Designing a minibinder against a transmembrane protein

The target is a transmembrane protein, and the sequence used here may represent just one domain of it.

Target sequence: MFNSAASTATLLLTAAALLACTPAYDWRTIQNNDDAYEVTFPAKPRSDARDIDVAGKPMRMKMQMAEAGDAVFAVGTVDLPDDDPATQRAALDFLQQGLARNLNAAPAAHPVDIDVAAGGRLSGTEISVRGTSGTSGTGADGQKSQARQIRARFIAKGTHAYQIAIVSTKVPPPDQIDQFFSSFKLF

The site spans several strands, their neighboring loops and part of a helix, mixing nonpolar side chains with charged ones. The binder is a helical protein of 69 residues.

Starting binder: MEEEEEIFEKVMEEMKELVSDQLSDEELKELREYMRKEYKKIPGGASPLYLLMIFLFLFQEFLAYLKKQ

The predicted pose of the binder on its target:
């Protein structure tokens, strides 16, 4: 009698505690001095770096990405060869096309203010793109498809161009979206 | 091993659905080869959604590669 009741209660309490202690979003601040930004990610980010070709010029792109819920949260930075506005625009166009083209939908674009850590704000562009890659409902032919949604911001400053993006199969809660985008600050 | 190949195939199928109306059958074969080379450079443990984001970004590099042919 004693062991059965105590063991059952202990197992149930342990299971409940484990479920309650695993948050979907575990925000942490990442300060990236080399790329001149700060941002908060909902999980530990992974980093990747690649050389890319922007309008015939080699440039280096670095990315930090974290997964949480049904989404990837990412910051991409392109090192520009100079701070010429034409160079900045070319890199921003490249970044926007890299995310938006593949959803085969007209992006909704509008200006947005991006915070600068030293004070003030700079104007960037925010896009939202909603697309589908087909539907794999119950009994589908083996193709997996879901709605894809991109919310992204683009801005250049000095010799850097940035993309700050959320790519998801299910829209994250609004407060998580706001947490990510509002945490991004340029140095 | 086989899990890495399954992940690659899943992501390539999703990417193919997104871009196939922009490419010929031959260009789709070239795309697959291009993405396989890039996949080998990515550290293990990447999720399909993470890989899809990288592959969609790399698609612009692939288009530039095709124009140089």
């Amino acid at each position: 009698m004693f062991n059965s009741a105590a063991s059952t209660a202990t197992l149930l309490l342990t299971a409940a505690a484990l479920l309650a202690c695993t948050p979907a979003y575990d925000w942490r601040t990442i300060q990236n001095n080399d790329d001149a930004y700060e941002v908060t990610f909902p999980a530990k980010p992974r980093s990747d770096a690649r050389d890319i070709d922007v309008a015939g010029k080699p440039m280096r792109m670095k990315m930090q990405m974290a997964e949480a819920g049904d989404a990837v949260f990412a910051v991409g930075t392109v090192d520009l060869p100079d701070d010429d506005p034409a160079t900045q625009r070319a890199a921003l166009d490249f970044l926007q096309q890299g995310l938006a083209r593949n959803l085969n939908a007209a992006p909704a674009a509008h200006p947005v203010d991006i915070d600068v850590a030293a004070g003030g704000r700079l104007s960037g562009t925010e896009i939202s793109v909603r697309g589908t890659s087909g539907t794999s409902g119950t009994g589908a032919d083996g193709q997996k498809s879901q709605a894809r949604q991109i919310r992204a911001r683009f801005i250049a400053k000095g010799t850097h161009a940035y993309q700050i993006a959320i790519v998801s199969t299910k829209v994250p809660p609004p407060d998580q979206i706001d947490q990510f985008f509002s945490s991004f600050k340029l140095f | 091993m086989e899990e890495e190949e399954e992940i690659f195939e899943k992501v390539m199928e999703e990417m193919k659905e997104l871009v196939s109306d922009q490419l010929s059958d031959e260009e789709l074969k070239e795309l697959r080869e291009y993405m396989r080379k890039e996949y080998k450079k990515i550290p293990g443990g990447a999720s399909p959604l993470y890989l899809l984001m990288i592959f969609l970004f790399l698609f612009q590099e692939f288009l530039a590669y095709l124009k140089k042919q």

All structures and outcomes here come from computation, not measurement. Each round alters the baseline, the best design so far. Changed residues always belong to the binder, and the partners they touch belong to the target.

Round 1. Glu14Gln/Tyr50Phe/Leu52Ile/Phe57Leu alters one position in helix 1 and three in helix 3. The starting binder cannot be placed reliably on the target, so the old residues have no known partners. Under these changes, predicted affinity moves downward. The variant cannot be placed either, which leaves the drop unexplained, and the baseline stays.

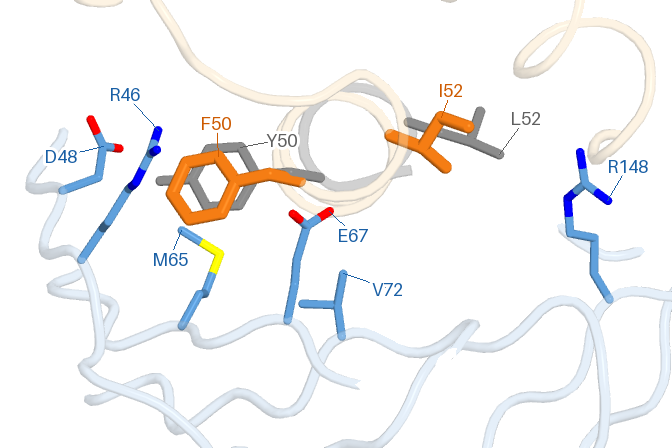
Tyr50Phe and Leu52Ile with target Arg46, Met65 and Val72; old side chains are gray, new ones orange and target residues blue. The close-ups each come from a single predicted structure, whose polar contacts are dashed; the text goes by what most predictions agree on, which may be fewer bonds.

Round 2. Glu13Lys reverses a charge in helix 1, again at a residue with no known partner. Summary for Glu13Lys: a neutral change in predicted binding. The placement remains uncertain, and the change is not kept.

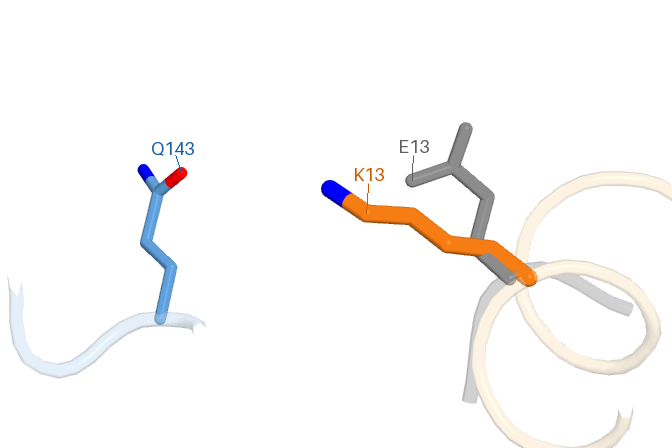
Glu13Lys with target Gln143.

Round 3. Glu17Ala trims another helix 1 glutamate, also without assigned contacts, to a methyl group. Versus the baseline, it is predicted to bind about equally well and is set aside. With neither design reliably docked, this says little about position 17.

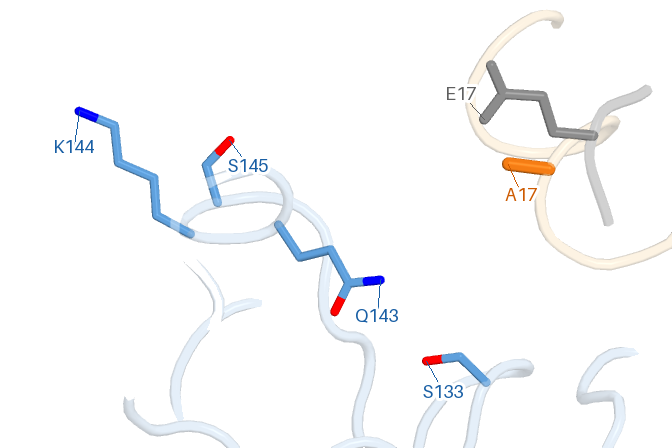
Glu17Ala with target Ser133, Gln143, Lys144 and Ser145.

Round 4. Leu18Phe puts an aromatic ring in helix 1, replacing a leucine with no established partner. Under Leu18Phe, predicted affinity moves sharply upward, and this becomes the baseline. The binder now docks convincingly. Phe18 lies against target Arg130, Gly131, Arg148, Gln149 and Ile150, and makes a backbone hydrogen bond with Asn102. A broad, flat ring probably covers the exposed glycine and the nonpolar parts of its neighbors better than leucine can.

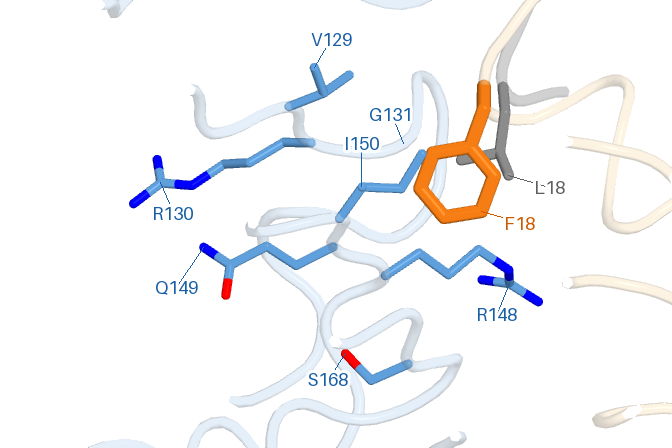
Leu18Phe, with the designs superimposed, beside target Arg130, Gly131, Arg148 and Ile150.

Round 5. Glu14Ser/Glu38Asp/Tyr50Gln/Met53Arg reaches all three helices. Glu14 and Glu38 form salt bridges with target Arg148 and Arg50, respectively. Tyr50 rests on Arg46 and Met65, and Met53 on Met63, Met65, Val72, Ala74 and Val167. Summary for this set: a large predicted setback, so it is dropped. No reliable pose survives. Burying arginine's charge in the nonpolar patch under position 53 is a plausible cause, though the other changes may contribute.

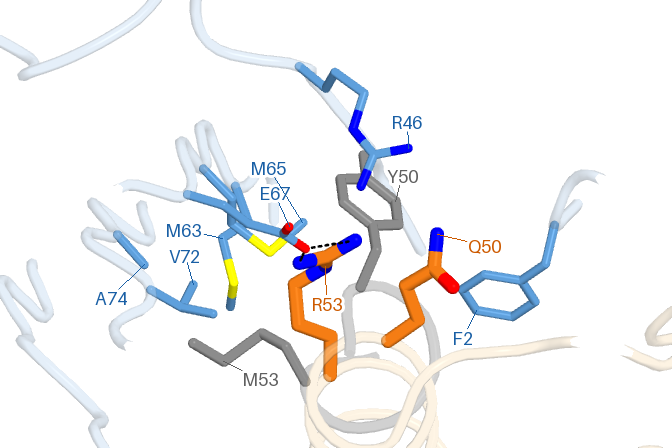
Met53Arg and Tyr50Gln with target Arg46, Met63, Met65 and Val72.

Round 6. Glu17Asp/Leu49Thr/Met53Phe/Phe57Glu changes helices 1 and 3. Glu17 hydrogen-bonds to target Thr132 and Ser133, Leu49 touches Glu67, Asp70 and Thr169, and Met53 covers its nonpolar patch. Phe57 contacts Arg50, Ile52, Met61 and Phe94. Versus the baseline, the variant is predicted to bind far worse and is discarded. Asp17 gains a salt bridge with Arg148, Thr49 hydrogen-bonds to Thr169, and Phe53 keeps methionine's partners. Glu57, however, only grazes Met61 and Met63, so trading a ring for a charge there is the likeliest cost.

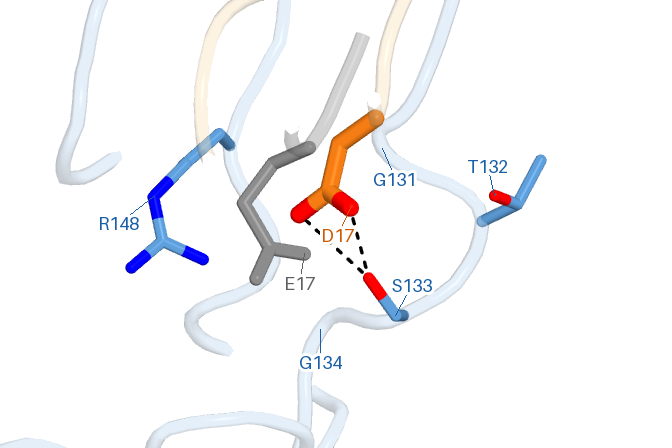
Glu17Asp with target Thr132, Ser133 and Arg148.

Round 7. Glu14Lys/Leu52Gln/Leu56Ile/Leu63Ile alters the glutamate paired with target Arg148 and three helix 3 leucines. Leu52 touches Val167, Leu56 touches Ile150 and Val167, and Leu63 touches Gln97 and Arg101. Under these changes, predicted affinity falls steeply, and the baseline stands. The pose becomes uncertain. Lysine may repel Arg148, glutamine suits a valine partner poorly, and isoleucine branches close to the backbone, which helices tolerate less well. These effects cannot be separated here.

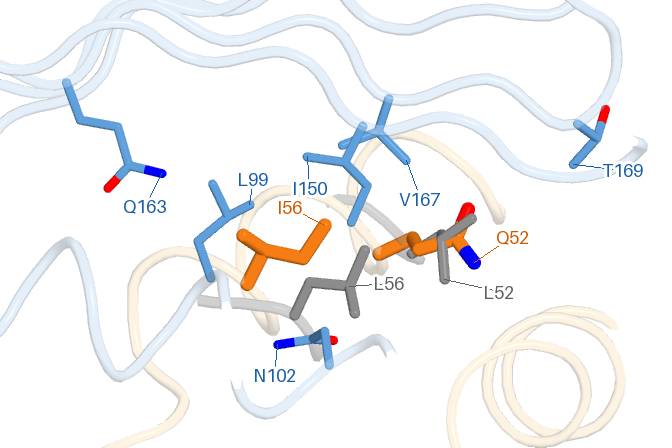
Leu56Ile and Leu52Gln with target Ile150 and Val167.

Round 8. In Val19Ala/Glu27Gln/Phe57Tyr/Phe59Leu, the old Val19 brushes target Asn102 and Glu27 has no lasting partner. Phe57 sits by Met61 and Phe94, and Phe59 lies over Gly98. Summary for this set: a large predicted setback, and nothing is kept. Tyr57 hydrogen-bonds to Gln163, Leu59 only skims Asn102, and Ala19 loses contact. The binder shifts, and its Glu17 loses hydrogen bonds to Thr132 and Ser133. Accommodating the new hydroxyl or losing the ring at 59 may drive that movement.

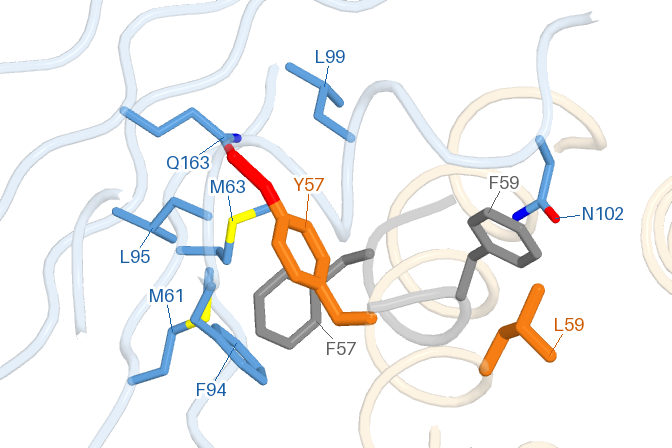
Phe57Tyr and Phe59Leu with target Met61, Phe94, Asn102 and Gln163.

Round 9. Glu17Met/Asp21Glu/Glu38Lys/Leu58Phe involves two target regions. Glu17 and Asp21 meet the loop around Thr132, while Glu38 pairs with Arg50 and Leu58 lightly touches it. Versus the baseline, the variant is predicted to bind worse and is not adopted. Met17 keeps the backbone bonds to Thr132 but loses Ser133, and Lys38 has no stable partner. Glu21 still touches Thr132, and Phe58 leans on Arg50. The lost polar interactions seem to outweigh the added packing.

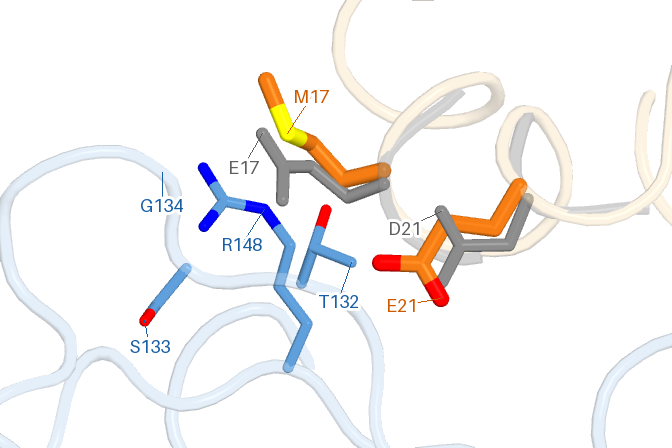
Glu17Met and Asp21Glu with target Thr132, Ser133 and Arg148.

Round 10. Ala64Asn adds an amide at a helix 3 position with no persistent target contact. Under Ala64Asn, predicted affinity hardly moves, so the baseline is unchanged. Asn64 does hydrogen-bond to target Gln97 and the backbone of Asp53. Such bonds may simply replace ones these groups would make with water.

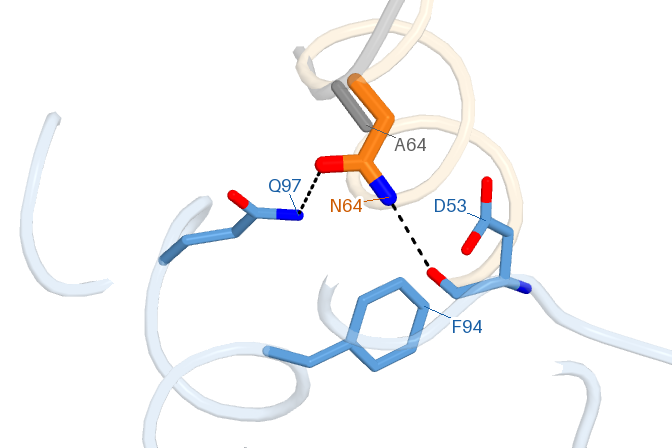
Ala64Asn with target Asp53, Phe94 and Gln97.

Round 11. In Glu14Ala/Lys16Glu/Glu17Asp/Gln60Pro, the old Glu14 pairs with target Arg148, Lys16 grazes Thr132, and Glu17 bonds to Thr132 and Ser133. Gln60, in helix 3, hydrogen-bonds with Leu95 and Gln97. Summary for this set: a predicted improvement, and all four changes enter the baseline. Ala14 rests against Arg148, while Asp17 takes over the salt bridge and bonds closely with Thr132. Glu16 has no regular partner. Pro60 nestles against Phe94, Leu95 and Gln97, keeping the backbone bond to Gln97. The short acid may tie loop and arginine together, and proline's nonpolar ring may suit the target helix, but no single change can be credited. Asp17 also appeared in round 6, which suggests the trouble there lay elsewhere.

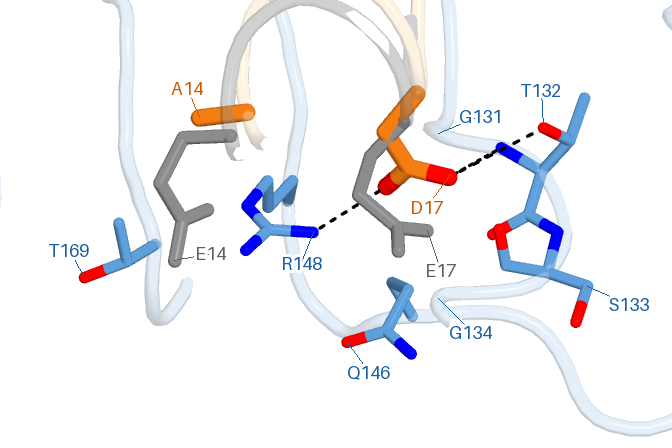
Glu17Asp and Glu14Ala with target Gly131, Thr132 and Arg148.

Round 12. In Asp17Gln/Leu56Ile/Phe57Glu/Lys67Gln, the old Asp17 holds target Thr132 and Arg148, and Leu56 touches Ile150 and Val167. Phe57 now contacts Met61, Met63, Ala74, Gly76 and Gln163, while Lys67 brushes Gln97. Versus the baseline, the variant is predicted to bind far worse and is dropped. It has no dependable pose. Glutamine cannot form a salt bridge, and both Ile56 and Glu57 featured in earlier large losses, so several causes are plausible.

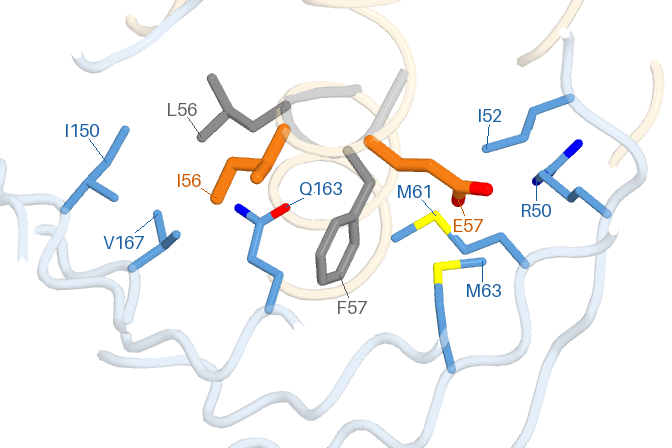
Phe57Glu and Leu56Ile, with the designs superimposed, beside target Met61, Met63, Ile150 and Val167.

Round 13. Asp17His/Ile42Val/Tyr50Phe/Leu58Tyr again replaces the acid bound to target Thr132 and Arg148. Ile42, in a loop, grazes Arg50, Leu58 rests on that arginine, and Tyr50 contacts Arg46 and Met65. Under these changes, predicted affinity drops sharply, and the baseline stays. Val42 and Phe50 keep their predecessors' partners, and Tyr58 adds a hydrogen bond to Arg50. His17 merely touches Arg148, without the salt bridge or the bonds to Thr132, making it the leading suspect. The binder's Gln22 and Pro60 also lose hydrogen bonds.

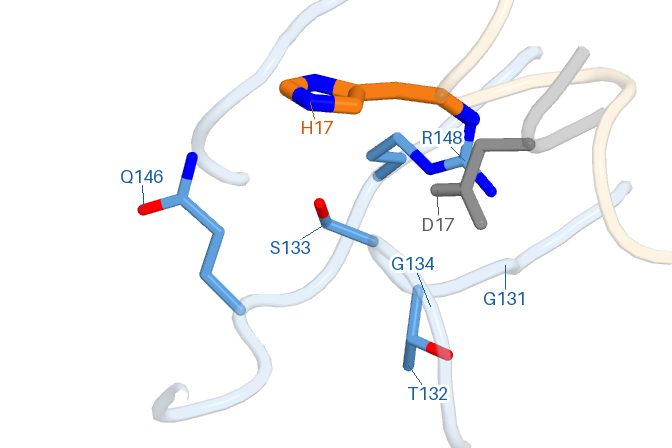
Asp17His with target Gly131, Thr132 and Arg148.

Round 14. Met53Ile replaces the helix 3 methionine that lies against target Met65, Val72, Ala74, Ala165 and Val167. Summary for Met53Ile: a large predicted setback, so methionine stays. This change alone leaves the binder without a reliable pose. Being nonpolar is apparently not enough: the patch probably suits a long, flexible, unbranched side chain, consistent with the losses in the Arg53 and Phe53 variants.

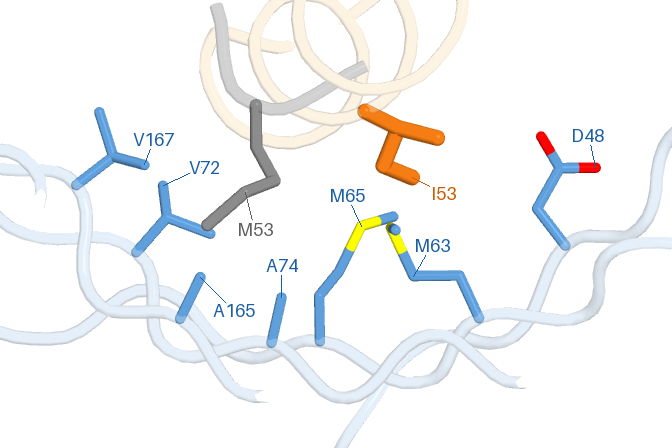
Met53Ile with target Met65, Val72, Ala74 and Val167.

Round 15. Gln22Pro/Leu49Pro/Leu52His/Ile54Asn changes helices 1 and 3. Gln22 hydrogen-bonds to the backbone of target Gly98 and touches Arg101. Leu49 contacts Asp70, Ala71 and Val72, Leu52 contacts Val167, and Ile54 contacts Met65. Versus the baseline, the variant is predicted to bind far worse and is not kept. Its placement is uncertain. The prolines may distort their helices, while histidine and asparagine bring polar groups to nonpolar partners.

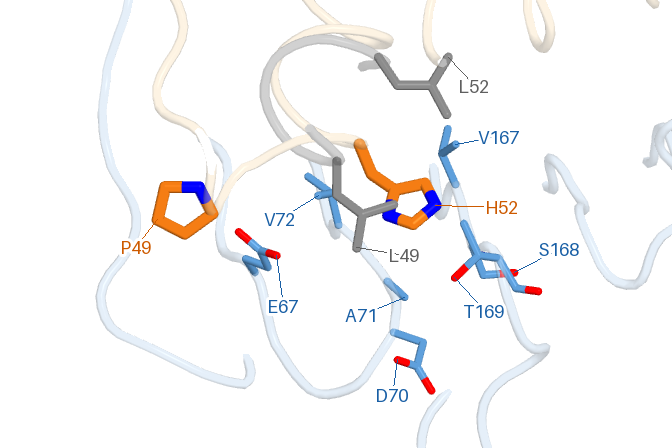
Leu49Pro and Leu52His, with the designs superimposed, beside target Asp70, Val72 and Val167.

The best design comes from round 11 and carries Glu14Ala/Lys16Glu/Glu17Asp/Leu18Phe/Gln60Pro. It has a confidently modelled interface and is predicted to bind far better than the start.

Final binder: MEEEEEIFEKVMEAMEDFVSDQLSDEELKELREYMRKEYKKIPGGASPLYLLMIFLFLFPEFLAYLKKQ

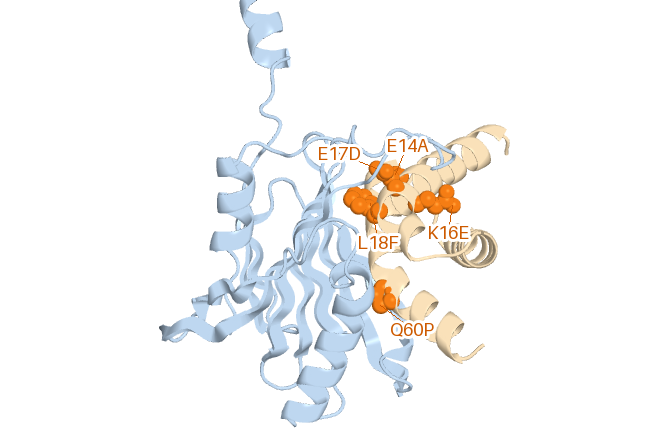
The whole final complex, with the target pale blue, the binder pale orange and side chains that differ from the start as orange spheres.

For this target, the predictions favor an aromatic ring at binder position 18, against target Gly131 and Ile150, and a flexible methionine at 53, over the nonpolar strands. Single changes support both choices.

The remaining preferences rest on grouped changes and modelled contacts. On the binder, they favor a short acid at 17 for target Thr132 and Arg148, and an acid at 38 for Arg50. Along helix 3, they favor leucines at 49, 52 and 56, isoleucine at 54, and aromatic rings at 50, 57 and 59. Alanine at 14 and proline at 60 fit the best combination.

The predictions argue against charged or polar groups on the nonpolar face of helix 3, branching near the backbone at 53 and perhaps 56, and positive charges facing the target's arginines. An extra hydrogen bond at the edge, as at position 64, need not bring any predicted gain.